Target, a DUF2442 domain-containing protein from Flavobacteriales: MFKVKKIIEVTPYSIVCELNNGILKKLDILPLIEKHSNFQGIDQLKNKATFESVAIGDMGEIFWKNIITTSNNEKWNYDISPEFIFHNGITIDS

Starting design, a minibinder of 66 residues: MTAEERRRRLIRGLREVMVREPGQNASTIRRLYEALVADDPAEARAVFAILSETFQLLILRAAERQ

Predicted complex (target, then binder):
Amino acid sequence: MFKVKKIIEVTPYSIVCELNNGILKKLDILPLIEKHSNFQGIDQLKNKATFESVAIGDMGEIFWKNIITTSNNEKWNYDISPEFIFHNGITIDS
Amino acid sequence: MTAEERRRRLIRGLREVMVREPGQNASTIRRLYEALVADDPAEARAVFAILSETFQLLILRAAERQ
Repeated sequence: MFKVKKIIEVTPYSIVCELNNGILKKLDILPLIEKHSNFQGIDQLKNKATFESVAIGDMGEIFWKNIITTSNNEKWNYDISPEFIFHNGITIDS
Repeated sequence: MTAEERRRRLIRGLREVMVREPGQNASTIRRLYEALVADDPAEARAVFAILSETFQLLILRAAERQ
């Protein structure tokens, strides 16, 4: 199972991650913001300080803490699995 | 179908979901995956119950395709 080992670079709206297999992936977050435009709170990712708050979770995902409000007014993380990053990110040679 | 075969189909289905479904439940789906791999059915049931019904159906349908 893949895990994000380190977040290398955070430049809105892209994130460069090092995975536990040593591969570097660059993922563009703008398409995800567009895909999830129906998530209440997703537009917070367009705020620079909020975008830069991305962190690695205990399961090796990346996440933004408590930015999504659910239909029952609960706060959830917006999170992205390392599997998504590996298969959908661009490999960087370095 | 045996319980072992159902478990293996769930594991394969969860891999598909982790590749294709960004933005929600990554932590919970990964916990479910680890519980299934470890053959811990009580933990797997508990973690699965955290997911919304929509996501539960998505996982079950992914497992059926395996």

The site centred on target residues Asp79 to Phe84, where a strand leads into a helix. It was bordered by the target's Leu32, Phe39, Trp76, His87 and Asn88, and by a patch combining Met1 and Met59 with the acidic Asp58 and Glu61. The binder approached with the end of its first helix, a connecting loop and the beginning of its second helix. All structures were computed rather than measured, as was each mutation's effect on binding. Every candidate was built on and compared with the baseline, the best design at that point.

## Candidate 1: Asn25His and Tyr33Asn

In the binder's loop, Asn25 made a backbone hydrogen bond to target Asp79, while Tyr33 in the second helix rested against target Met1. With Asn25His and Tyr33Asn in place, the binder was predicted to outbind the starting design by a wide margin. Both contacts survived, His25 reached target Trp76, and binder Ala26 gained contact with target Ile80. Packing of the histidine ring against tryptophan plausibly helped, although neither mutation was tested alone. Both were carried forward.

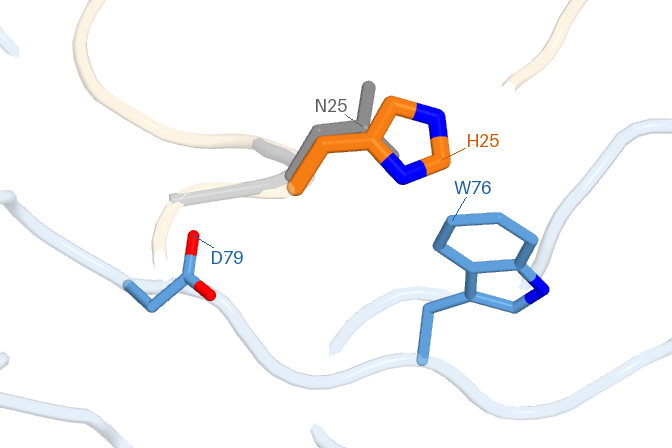
Asn25His beside target Trp76 and Asp79, with the old side chain in gray, the new one in orange and target residues in blue. Here and below, any dashes link polar atoms that lie close in one sampled model; a bond that most other predictions lack is treated as absent in the text.

## Candidate 2: Val19Leu and Glu34Ser

Val19, in the binder's first helix, touched target His87 and made a backbone hydrogen bond to Asn88. Glu34, in the second helix, lay against target Met1 and Met59. When Val19Leu and Glu34Ser were introduced, the modelled complex was much weaker. No reliable binding geometry emerged. Leucine may have fitted poorly beside the target histidine, or serine may have been too short to cover the methionines.

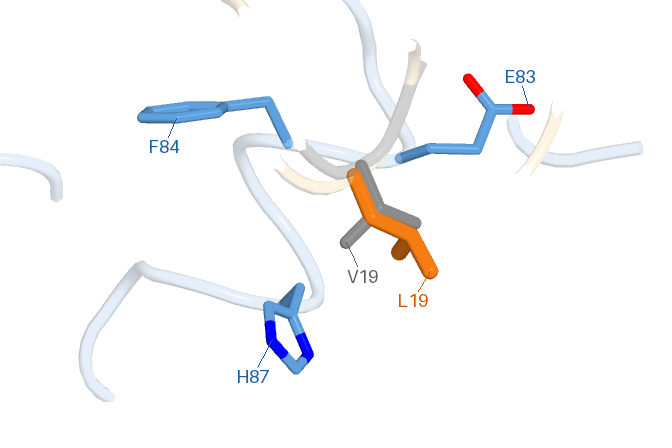
Val19Leu with target Glu83, Phe84 and His87.

## Candidate 3: Val19Arg and Ser27Gly

Binder Val19 met target His87 and Asn88, and Ser27, early in the second helix, formed a backbone hydrogen bond to target Asp79. The binder with Val19Arg and Ser27Gly was predicted to underperform the baseline severely. Both new residues kept these contacts, and only the packing of binder Ala26 against target Glu61 disappeared, which hardly explained so large a drop. Glycine's flexibility may have destabilized the helix, but arginine could also have contributed.

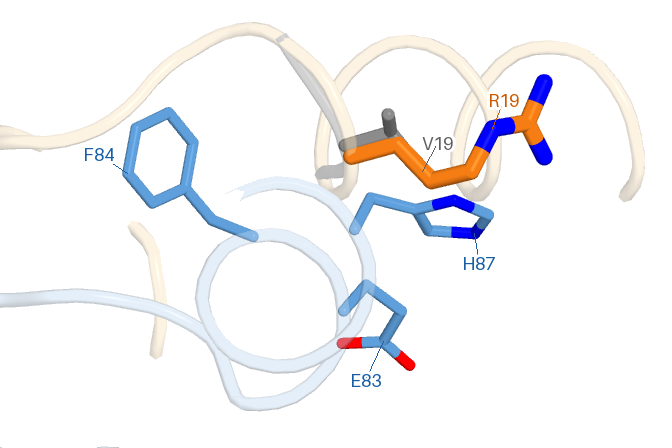
Val19Arg with target Glu83, Phe84 and His87.

## Candidate 4: Gln24Trp and Ser27Asp

Gln24, in the binder's loop, leaned on target Phe39 and, like binder Ser27, made a backbone hydrogen bond to target Asp79. The net prediction for Gln24Trp with Ser27Asp was much poorer binding. The binder could not be placed with confidence. Tryptophan may have crowded the loop, and aspartate brought a negative charge toward an already acidic surface.

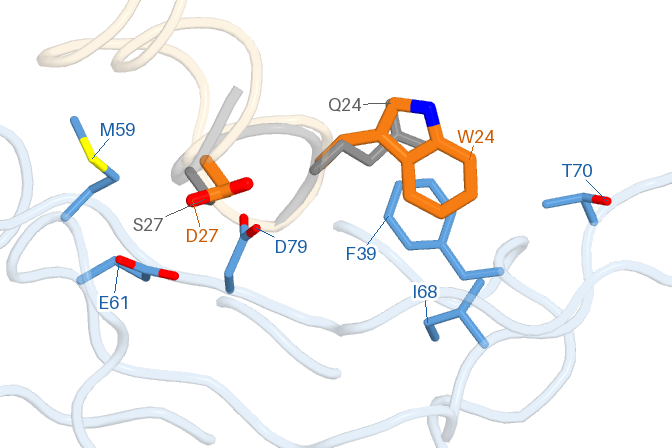
Gln24Trp and Ser27Asp among target Phe39, Met59, Glu61, Ile68, Thr70 and Asp79.

## Candidate 5: Ser27Asp

Ser27Asp alone replaced the binder serine whose backbone bonded to target Asp79. In this variant, computed recognition of the target was far poorer. The model gave no dependable arrangement of the two chains. Aspartate was therefore harmful even without Gln24Trp, most likely because its carboxylate was repelled by target Asp58, Glu61 and Asp79.

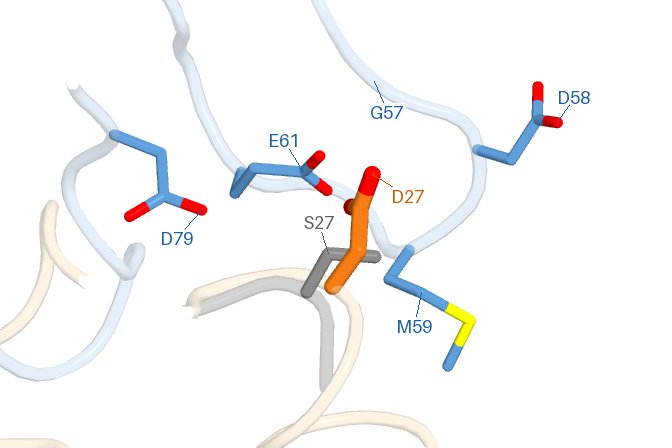
Ser27Asp, laid onto the earlier design's pose, with target Gly57, Asp58, Met59, Glu61 and Asp79.

## Candidate 6: Ala26Arg and Arg30Tyr

In the binder's second helix, Ala26 nestled among target Glu61, Asp79, Ile80 and Ser81, with a backbone hydrogen bond to Asp79. Binder Arg30 contacted target Met1, Met59 and Pro82, hydrogen-bonded to the backbones of Phe2 and Met59, and formed a salt bridge with Glu83. With Ala26Arg and Arg30Tyr in place, the binder was expected to fall far short of the baseline. Its position on the target was unresolved. Arginine probably overfilled the space suited to alanine, while tyrosine could not reproduce the salt bridge.

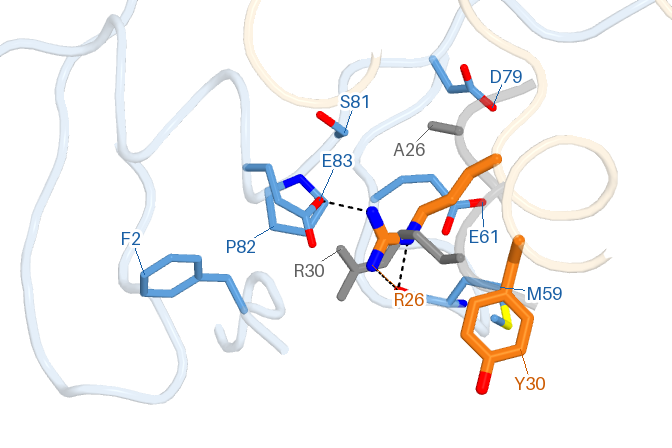
Ala26Arg and Arg30Tyr with target Phe2, Met59, Glu61, Asp79, Ser81, Pro82 and Glu83.

## Candidate 7: Ala26Tyr and Arg30Leu

The same binder residues were changed: Ala26, seated against target Glu61 and Asp79 to Ser81, and Arg30, paired with target Glu83. When Ala26Tyr and Arg30Leu were introduced, the predicted complex was much weaker. Tyr26 kept the backbone bond to target Asp79, spread over Met59, Glu61 and Ser81 to Glu83, and hydrogen-bonded to Glu83. Leu30 retained only target Met59.

Elsewhere, binder Glu21 gained a salt bridge with target Lys35, and binder Pro22 reached target His36. However, binder Gln24, Ser27 and Asn33 lost their respective contacts with target Phe39, Asp79 and Met1. This suggested a shifted binder whose new contacts did not repay the loss of the arginine's polar network.

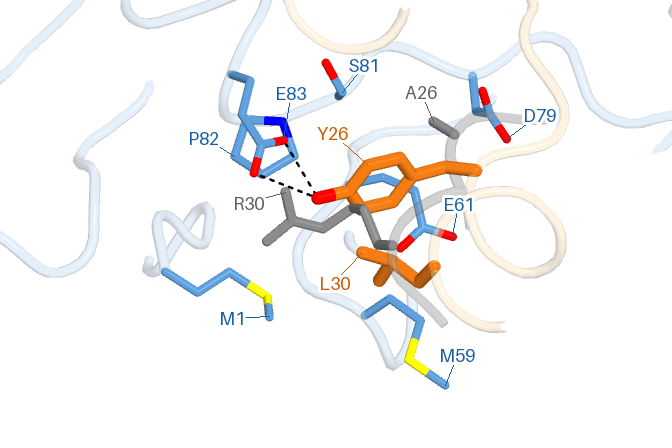
Ala26Tyr and Arg30Leu with target Met1, Met59, Glu61, Asp79, Ser81, Pro82 and Glu83.

## Candidate 8: Pro22Arg and Arg31Tyr

Pro22, in the binder's loop, sat against target Leu32 and Phe84, and Arg31 in the second helix lay along target Met59. The overall prediction for Pro22Arg with Arg31Tyr was a large loss of binding. No trustworthy interface was obtained. Replacing proline may have loosened the loop and put a charge on a hydrophobic patch, while tyrosine removed a positive charge near the target's acidic residues.

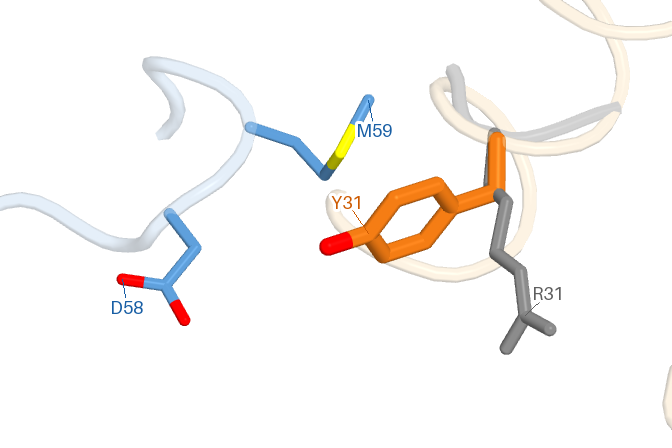
Arg31Tyr, laid onto the earlier design's pose, with target Asp58 and Met59.

## Candidate 9: Ser27Asn

Binder Ser27 engaged the target only through its backbone hydrogen bond to Asp79. The binder with Ser27Asn was predicted to outbind the baseline. Asn27 preserved that bond, added hydrogen bonds to target Asp58 and Glu61, and packed against Met59 and Glu61. Binder Gln24 lost its bond to target Asp79, and binder Ala26 its contact with target Glu61. Asparagine resembles aspartate in size, but its neutral amide can donate hydrogen bonds to carboxylates, which probably explained their opposite effects. Ser27Asn joined the baseline.

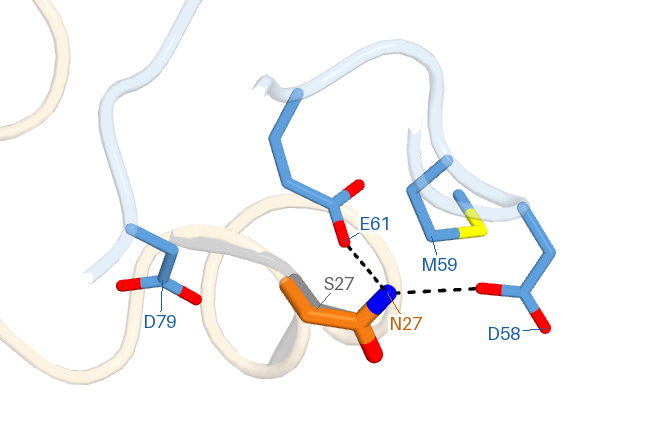
Ser27Asn with target Asp58, Met59, Glu61 and Asp79.

## Candidate 10: Met18Lys and Asn33Trp

Met18, in the binder's first helix, lay against target Ser81 and Glu83 and shared a main-chain hydrogen bond with Phe84. Binder Asn33 touched target Met1. In the variant with Met18Lys and Asn33Trp, predicted recognition of the target was far poorer. Its contacts could not be assigned reliably. Lysine may have been costly to bury where methionine had packed, even beside a glutamate, or tryptophan may have been too bulky.

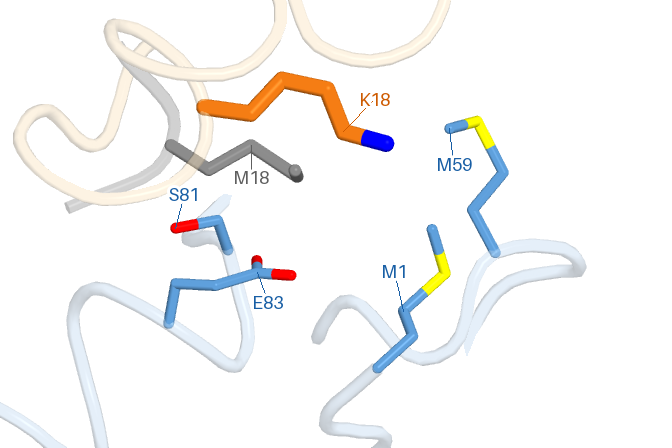
Met18Lys with target Met1, Met59, Ser81 and Glu83.

## Candidate 11: Arg15Leu and His25Arg

Arg15, in the binder's first helix, had no persistent partner on the target, whereas binder His25 contacted target Trp76 and Asp79. With Arg15Leu and His25Arg in place, the modelled binder appeared to underperform the baseline greatly. It adopted no well-defined position. Losing the histidine ring beside the target tryptophan was a plausible cause, although an indirect effect of leucine could not be excluded.

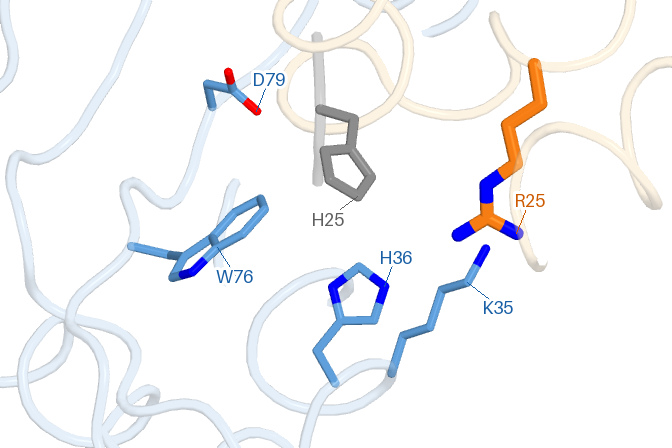
His25Arg, laid onto the earlier design's pose, with target Lys35, His36, Trp76 and Asp79.

## Candidate 12: Arg20Lys and Asn27Gln

Arg20, in the binder's first helix, only grazed target Lys35 and Phe84, while binder Asn27 hydrogen-bonded to target Asp58 and Glu61. When Arg20Lys and Asn27Gln were introduced, the computed complex was much weaker. Lys20 remained just as peripheral. Gln27 kept contact with target Met59 and the backbone bond to Asp79, but lost both Asp58 and Glu61. Its extra methylene probably carried the amide out of register, though the two mutations were not separated.

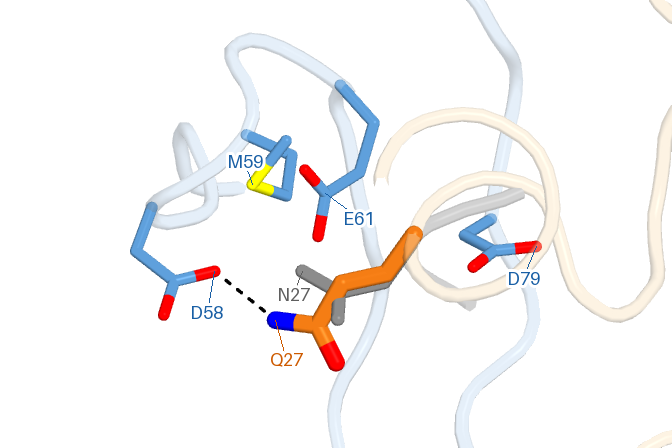
Asn27Gln with target Asp58, Met59, Glu61 and Asp79.

## Candidate 13: Pro22Val and Gly23Tyr

In the binder's loop, Pro22 covered target Leu32 and Phe84, and its neighbour Gly23 bonded to target Asp79, backbone to backbone. The net prediction for Pro22Val with Gly23Tyr was much poorer binding. No convincing complex was found. Proline restricts the backbone and glycine permits angles that other residues disfavor, so replacing both may have distorted the turn.

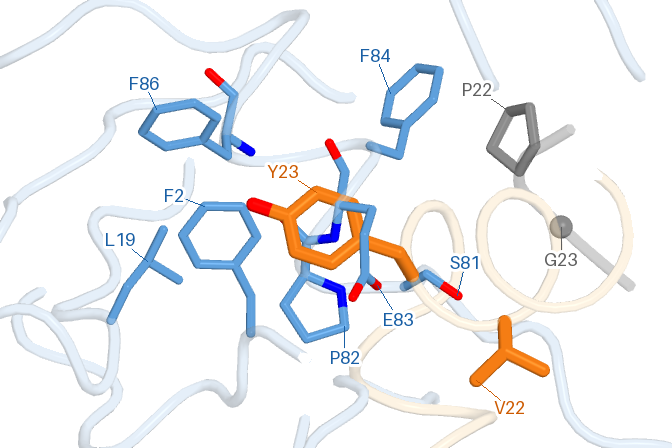
Gly23Tyr and Pro22Val, laid onto the earlier design's pose, with target Phe2, Leu19, Ser81 to Phe84, and Phe86.

## Candidate 14: Met18Arg and Asn33Tyr

Binder Met18 adjoined target Ser81, Glu83 and Phe84, and binder Asn33 met target Met1. The binder with Met18Arg and Asn33Tyr was predicted to underperform the baseline by a wide margin. Its placement was uncertain. Because the starting design had accommodated Tyr33, the likelier cause was a charged residue at position 18, as with lysine, although neither substitution there was tested alone.

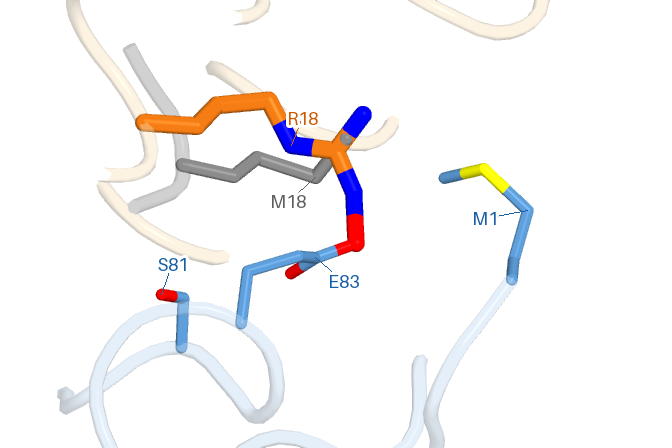
Met18Arg with target Met1, Ser81 and Glu83.

## Candidate 15: Asn27Val and Arg31Phe

Binder Asn27 hydrogen-bonded to target Asp58 and Glu61, and binder Arg31 now formed a salt bridge with that same aspartate. Both also touched target Met59. In the variant with Asn27Val and Arg31Phe, modelled recognition of the target was far poorer. No reliable contacts could be read. Nonpolar side chains might have suited the methionine, but presumably left the carboxylates without partners.

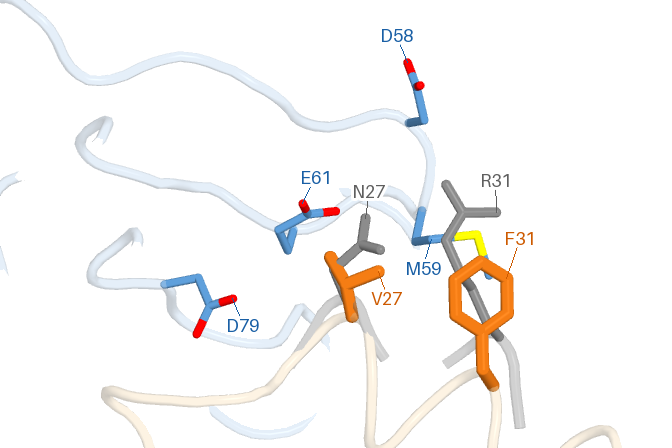
Asn27Val and Arg31Phe with target Asp58, Met59, Glu61 and Asp79.

## Candidate 16: Thr28Gln and Ile29Ala

Thr28 and Ile29, in the binder's second helix, made no consistent contact with the target. With Thr28Gln and Ile29Ala in place, the binder was predicted to outbind the baseline. Gln28 merely brushed target Trp76, Ala29 still lacked a regular partner, and binder Met18 exchanged packing against target Ser81 for a backbone hydrogen bond. These contacts did not clearly explain the gain. Glutamine and alanine favor helices more than the beta-branched residues they replaced, and may have steadied this segment. Both were carried forward.

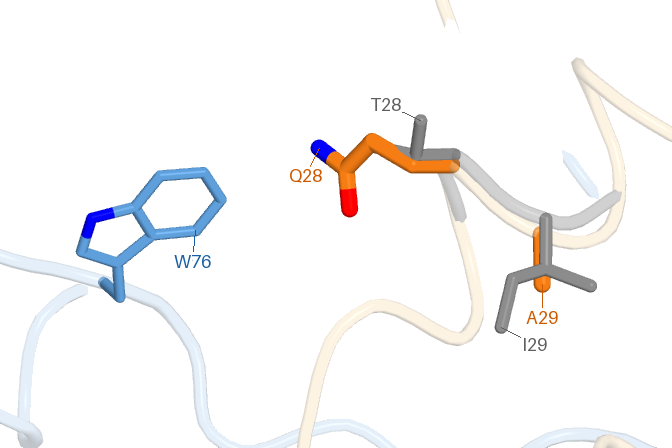
Thr28Gln and Ile29Ala with target Trp76.

## Candidate 17: Glu34Arg

Binder Glu34, further along the second helix, now rested only on target Met59. When Glu34Arg was introduced, the predicted strength of the complex was about the same. Arg34 kept that contact despite the charge reversal, suggesting that the side chain's aliphatic stem mattered more than its tip. The baseline was retained.

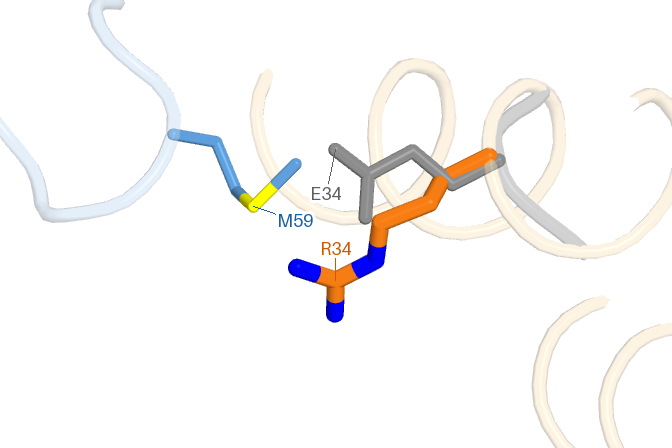
Glu34Arg with target Met59.

## Final design and target preferences

The best design carried Asn25His, Ser27Asn, Thr28Gln, Ile29Ala and Tyr33Asn. It had a confidently modelled interface and was predicted to bind far better than the starting design.

Final sequence: MTAEERRRRLIRGLREVMVREPGQHANQARRLNEALVADDPAEARAVFAILSETFQLLILRAAERQ

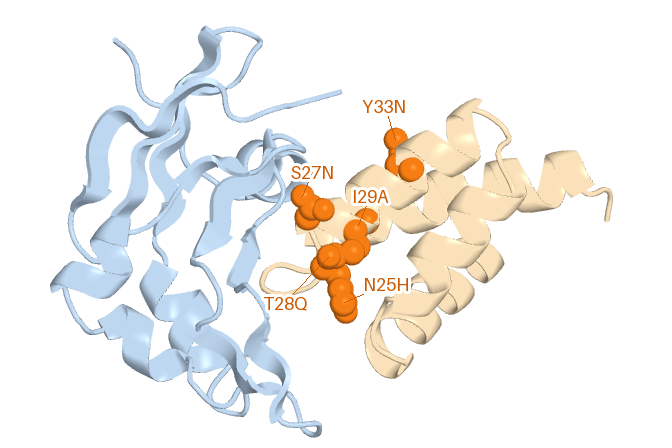
The whole final complex, with the target in pale blue, the binder in pale orange and side chains that differ from the start as orange spheres.

The predictions favored a binder that presented its backbone to target Asp79 through Gly23, His25, Ala26 and Asn27, and met the neighbouring acids with well-placed hydrogen-bond donors. The clearest preference was for asparagine at position 27, facing target Asp58 and Glu61. Aspartate there was strongly disfavored, and glycine, glutamine and valine each fared poorly alongside a second mutation.

Paired mutations supported the other preferences less directly. These were binder Arg30 and Arg31 opposite target Glu83 and Asp58, a histidine ring at 25 against target Trp76, a small residue at 26, and nonpolar packing from binder Met18, Val19 and Pro22 around the target helix bearing Phe84. Helix-favoring residues appeared to suit positions 28 and 29. Position 34, tested alone, accepted a long side chain of either charge. The predictions argued against charge at binder positions 18, 19 and 22, bulk at 23 and 26, and hydrophobic replacements for the polar side chains at 27, 30 and 31.